# Nanobody replacements against the phosphatase KdsC

The target is an archaeal 3-deoxy-D-manno-octulosonate 8-phosphate phosphatase, KdsC.

Target sequence: MIEWPKEWAPISKEQLKIFSKIKLIIFDVDGVFTDGTIIRDEKGIEQRTFSVIDGHGISRLKNLGILVGAVSREPSEITKSRMKKLKIDEIHIGSDDKSITVKEILKRRKIDTNDVAFMGDDIPDLRAFNEVGIKLAPANAQPQVRNQSDWITLASGGHGAVREVCEVIIHSVEFSRQSD

Starting nanobody, numbered sequentially along the chain: EVQLLESGGGEVQPGGSLRLSCAASGFTLSSYVTSWYRQAPGKQREWVSTIVIAGLTFYAESVKGRFTISRDNAKNTLYLQMSSLRAEDTAVYYCAKAKSPGGAVYDLDEEYDYWGQGTLVTVKP

Computed backbone of the complex, before any changes:
């Protein structure tokens, strides 16, 4: 068995099977890639802080052939630029209804809902949860989102939650191959 | 030497309550994923509950809402508070220590390398 660091949430046997078969994971941005805070200067210019450790996890997922998406309601050129740098496969920044966006992705990519995960932190993300088989949340997600989630990271958004998800999925795939 | 010693089993009426204890020695309980399992006569051992290092708890569907896992780090002891007991809960209950501190798959038997001797819980028909 590949050793989990104590910093990663453990999984059940059922989750091991499900995670090892994920074909697409879609992340909300604010509160997931970020901690949900905004830095605003005296001129009203907003900034966001992204965790650099998330990028390596995404690269490793993509090397396994797993598609990665990002969906955000807020139109933000900084967010779009970050997602492009990370080479996110599905970039949808400025999406008013995340459920419509997720449905369109699955139809175009011909991916079964059971093979798709969505990670969200706030109530609008619950609409996207309805369109996927695997519902994920960071540690700092709102209670309503946590209560509907199948698995919750120990790390908070902007502080390694995305990296944690990536690594747990990778190790689930690796565990399943060694068990065969 | 790692040792786990369960206690607190006994006979109870349906709807009754018991608290099981698992005294750990040879390792720090809060530094490992630890679990309760049970085995009814003639059946396979089944996972009941897990507590991870961060303090999150997980439960088998059959016991959710009725059982509570906890630990007392000062006493190096794991607990299982059982309530609303049913005849189907009759079993020998075991505590177990994961092989590694992180413990990847919390309800998979192969993750655990040390097991206690067990304590019998009998729920009267």

All structures and outcomes here are computed rather than measured, so real binding may differ.

## 1. A104L/D107Q

In the binder's CDR3 loop, A104 touches target W4 and forms a backbone hydrogen bond with I11. Binder D107 rests on target S12 and K13, hydrogen-bonding to the K13 backbone. What do leucine and glutamine do here?

Result: Predicted binding is reduced. The mutant has no reliable placement, and this pair alone cannot show which replacement is responsible.

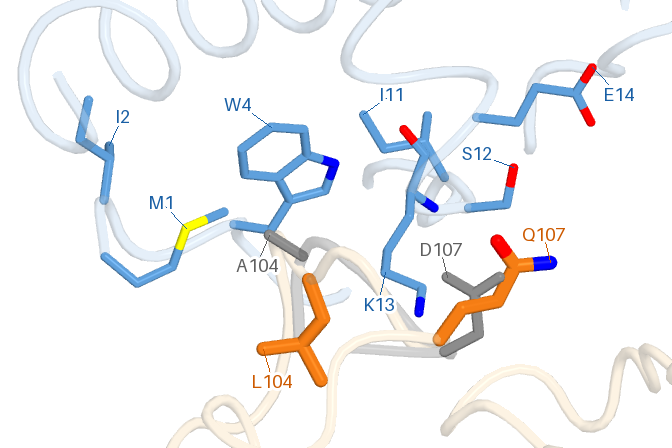
A104L/D107Q overlaid on the earlier pose, with old side chains gray, new ones orange, and target residues, including W4, I11 and K13, blue. Here and below, any dashes link polar atoms that lie close in one sampled model; the description keeps to bonds found in a majority of the models.

## 2. G102L

Binder G102 only grazes target W4, P5 and K6. What happens when it gains a hydrophobic side chain?

Result: Predicted binding is essentially unchanged, so glycine stays. Leucine lies against target E3, W4, P5 and K6, but the added contact brings no evident benefit.

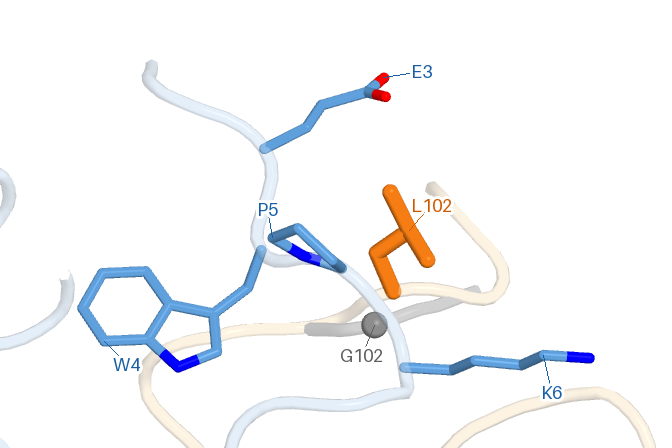
G102L beside target E3, W4, P5 and K6.

## 3. S100D/Y106L

Binder S100 brushes target E3, while binder Y106 covers target P10, I11 and S12 and pairs backbones with I11. How do aspartate and leucine compare?

Result: The pair is computed to be unfavorable. No dependable pose emerges. Losing the aromatic ring or placing an acid near target E3 could each contribute.

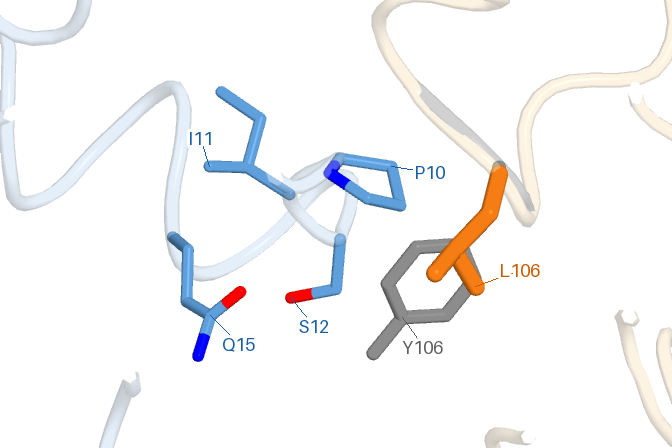
Y106L with target P10, I11, S12 and Q15.

## 4. S100K/D107Y

Suppose binder S100, near target E3, becomes lysine, and binder D107, on target S12 and K13, becomes tyrosine. What follows?

Result: Predicted binding is about the same, and neither replacement is kept. The nanobody sits differently: Y107 contacts target R108 and hydrogen-bonds to its backbone, while K100 has no consistent partner. This outcome therefore does not show that tyrosine suits the original site.

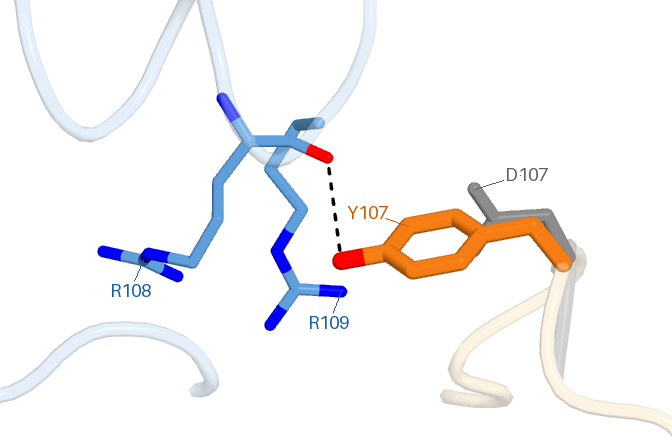
D107Y near target R108 and R109, with the old binder overlaid on the mutant's pose.

## 5. D107Q

Binder D107 hydrogen-bonds to the backbone of target K13. What does the longer, neutral glutamine do by itself?

Result: It is predicted to impair binding. Again the placement is uncertain, so D107Q could account for the first mutant's decline. Aspartate's short reach or charge probably helps hold the original pose.

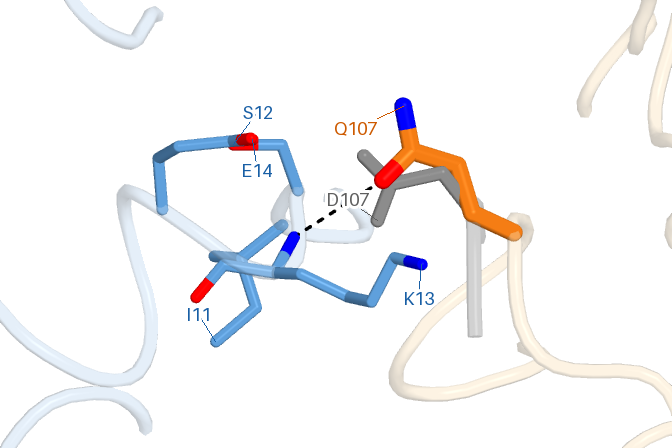
D107Q with target I11, S12, K13 and E14.

## 6. G103L/A104P

Binder G103 skims target W4 and P10, and binder A104 contacts target W4 and I11. How does the loop respond to leucine followed by proline?

Result: Predicted binding is greatly improved, and this mutant becomes the working design. P104 keeps the W4 contact and I11 backbone bond and also reaches target H171, while L103 makes only glancing contact. Proline may stiffen the loop and fit against the aromatic rings, but the two replacements' contributions are not separated here.

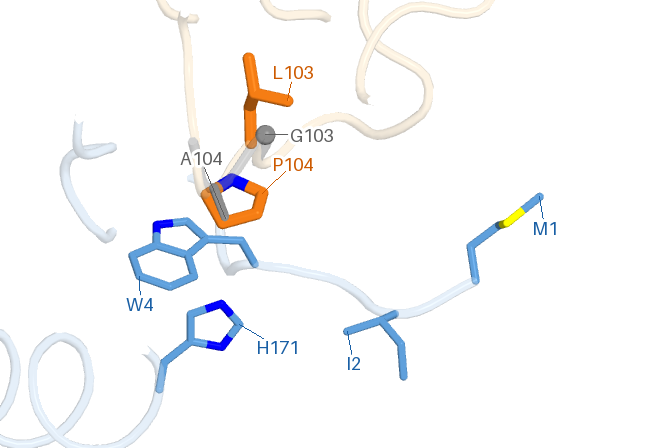
G103L/A104P with target M1, I2, W4 and H171.

## 7. D109E

Binder D109 has no lasting contact with the target. Does lengthening it by one carbon matter?

Result: The replacement is computed to be favorable and joins the working design. E109 also lacks a steady partner, so the contacts do not explain the gain.

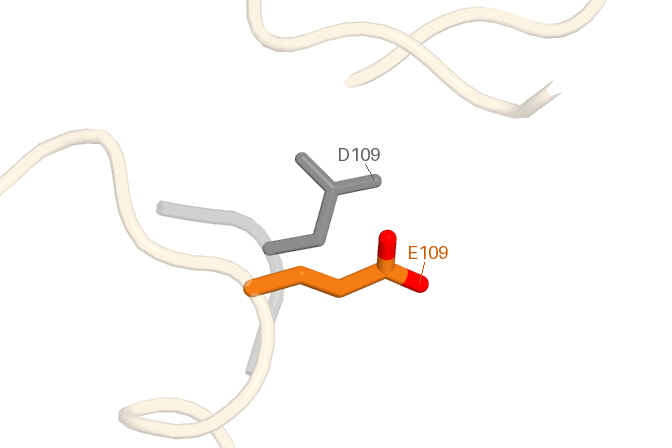
D109E, with no target residue near enough to draw.

## 8. G102R

Binder G102 lightly touches target W4, P5 and K6, which follow the acidic E3. What does a positive arginine bring?

Result: Predicted binding is sharply reduced. R102 forms a salt bridge with E3 and leans on W4 and P5, but binder I53 loses target K6 and binder L108 loses target F175. Accommodating arginine may cost more elsewhere than it earns locally.

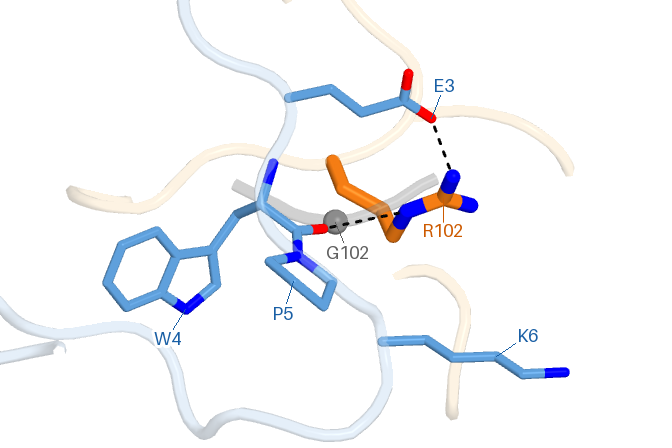
G102R beside target E3, W4, P5 and K6.

## 9. Y106G

Binder Y106 lies across target P10, I11 and S12. Its hydrogen bond to I11 needs only backbone atoms, so what if the side chain goes?

Result: The mutant is far inferior by the score. It cannot be placed with confidence, suggesting that the ring's packing, or a backbone less flexible than glycine's, supports the pairing.

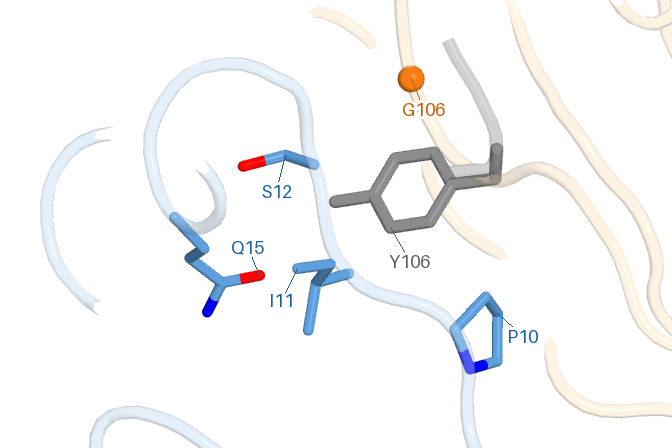
Y106G overlaid on the earlier pose, near target P10, I11, S12 and Q15.

## 10. L56W/G102R

In CDR2, binder L56 touches target L154. What if it grows to tryptophan while binder G102, beside target W4, P5 and K6, becomes arginine?

Result: The pair is computed to be strongly unfavorable. W56 still meets L154, and R102 meets W4 and P5 without a salt bridge, but binder P104 loses target H171. Arginine is a plausible cause, given its effect alone; tryptophan's share is unknown.

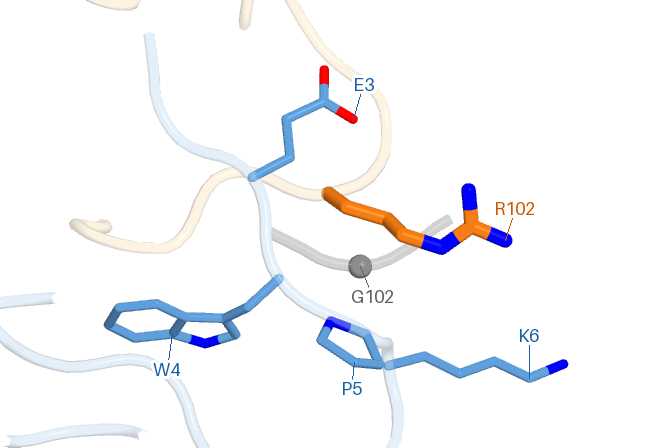
G102R in this mutant, with target E3, W4, P5 and K6.

## 11. V105K

In the working design, V105 nestles among target I11, S12, K13 and L16. How does lysine fare there?

Result: It is predicted to impair binding severely. The nanobody adopts another pose, with K105 just grazing target R109. A long, charged side chain probably suits the nonpolar I11 and L16 poorly.

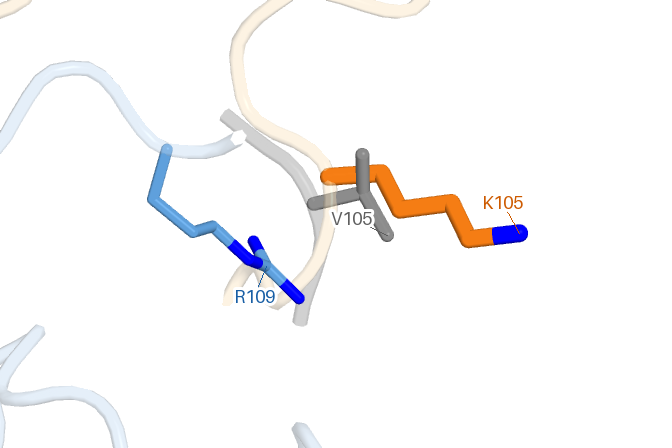
V105K near target R109, with the old binder overlaid on the mutant's pose.

## 12. Y106F

Binder Y106 presents a ring bearing a hydroxyl as it contacts target P10, I11 and S12. What if only the hydroxyl is removed?

Result: Predicted binding is greatly reduced. F106 retains those contacts and the backbone bond, yet the pose shifts, and binder A54, P104 and V105 lose target L154, H171 and L16, respectively. The hydroxyl may help set the orientation, though no specific bond explains how.

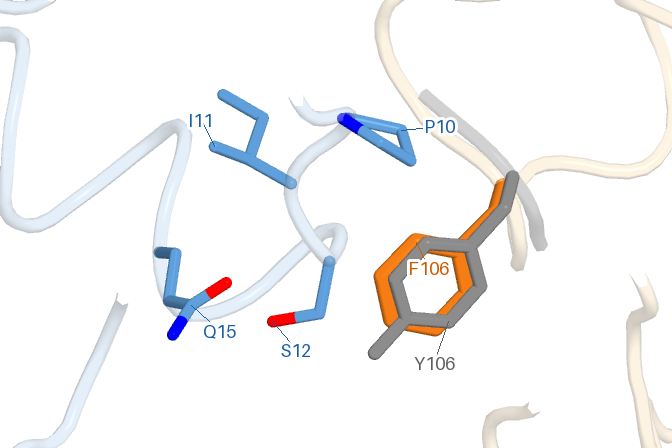
Y106F with target P10, I11, S12 and Q15.

## 13. P101W/L103Y

Binder P101 brushes target K6, and in the working design L103 makes a backbone hydrogen bond to target W4. What do large aromatics do at both positions?

Result: This mutant is markedly inferior by the score. W101 settles against K6, but Y103 only skims target W4 and P10, without the hydrogen bond, and binder P104 leaves target H171. The combined bulk may displace the loop.

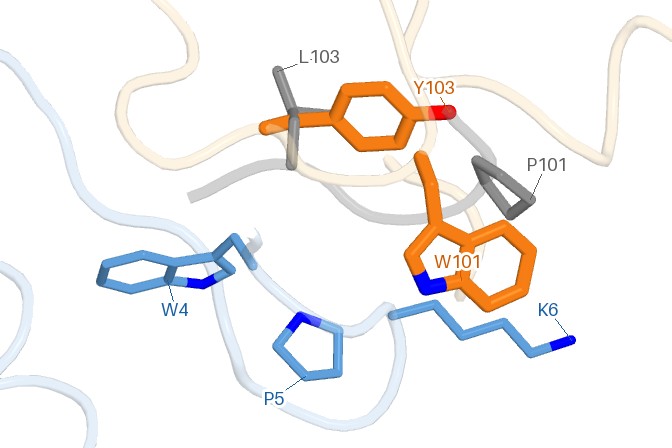
P101W/L103Y with target W4, P5 and K6.

## 14. Y106A

Alanine is small but restrains the backbone more than glycine. How does it serve in place of binder Y106, on target P10, I11 and S12?

Result: The replacement is computed to be highly unfavorable. The nanobody docks differently, with A106 against target K110. A methyl group seems too small to hold the original site.

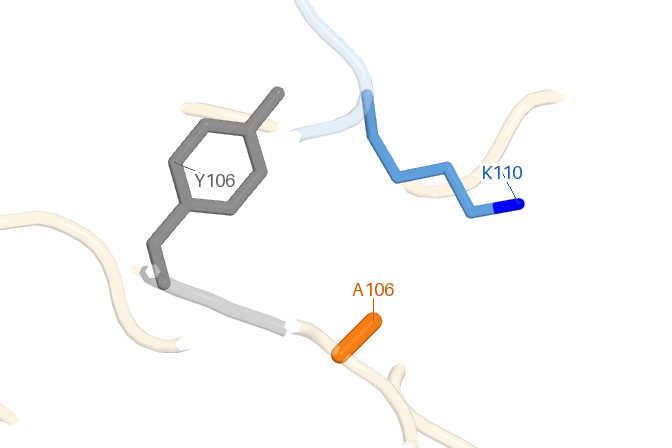
Y106A near target K110, with the old binder overlaid on the mutant's pose.

## 15. L108E

Binder L108 touches the target's positive K13 and aromatic F175. How does a negative glutamate suit these neighbours?

Result: Predicted binding is reduced. E108 stays against K13, without a salt bridge, and loses F175. Nonpolar contact appears to count for more here than opposite charge.

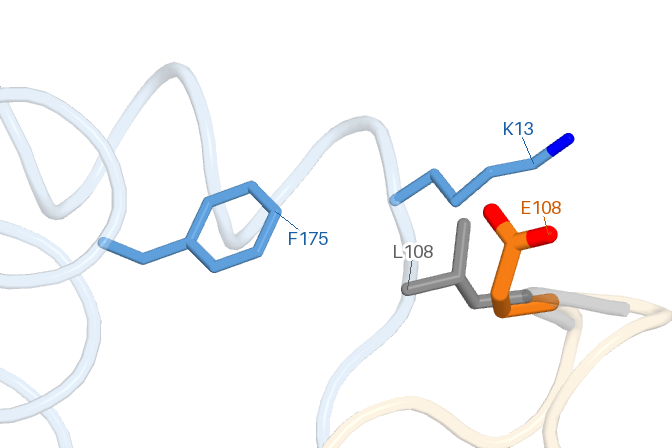
L108E with target K13 and F175.

## 16. P104G

Binder P104 rests on target W4 and H171 and pairs backbones with I11. What happens when its ring gives way to flexible glycine?

Result: The replacement is predicted to impair binding greatly. G104 keeps only the backbone bond, and binder V105 loses target S12 and L16. Since L103 is still present, proline itself matters, probably through both packing and rigidity.

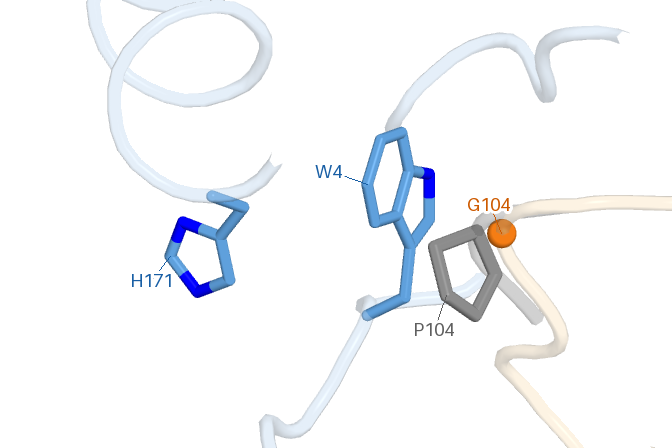
P104G with target W4 and H171.

## What the target wants from a binder

The best design overall is mutant 7, carrying G103L/A104P/D109E. Its predicted binding is greatly improved over the start, with moderate confidence in the modelled interface.

Final sequence: EVQLLESGGGEVQPGGSLRLSCAASGFTLSSYVTSWYRQAPGKQREWVSTIVIAGLTFYAESVKGRFTISRDNAKNTLYLQMSSLRAEDTAVYYCAKAKSPGLPVYDLEEEYDYWGQGTLVTVKP

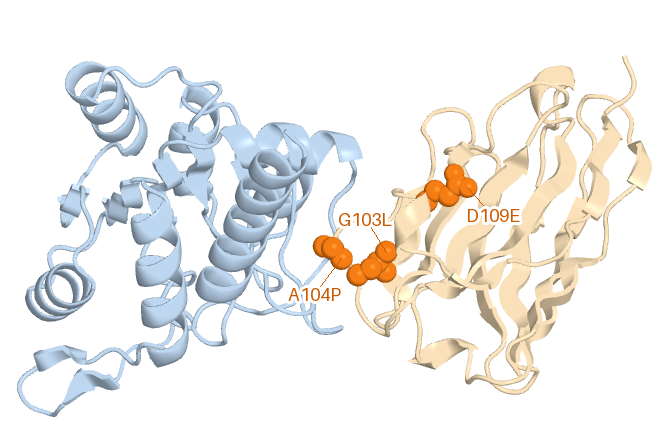
The final complex, with the target pale blue, the binder pale orange, and side chains that differ from the start as orange spheres.

The predictions favor a CDR3 lying along target P10 to K13, with binder positions 104 and 106 bonded to the I11 backbone. They favor proline at 104 against target W4 and H171, compact nonpolar valine at 105 against I11 and L16, and tyrosine at 106, where even phenylalanine falls well short. Aspartate suits 107, by the target K13 backbone, and leucine suits 108, by target F175. Glutamate is preferred to aspartate at 109 for unclear reasons.

Binder L103 adds a backbone bond to target W4. CDR2 supplies nonpolar support, largely untested here: V52 and F58 on target P10, I53 on target K6, and A54 and L56 on target L154.

The predictions disfavor arginine at binder position 102, glycine at 104, lysine at 105, smaller residues at 106, glutamine at 107, glutamate at 108, and paired aromatics at 101 and 103. A new contact, even a salt bridge, should be weighed against what the rest of the interface loses.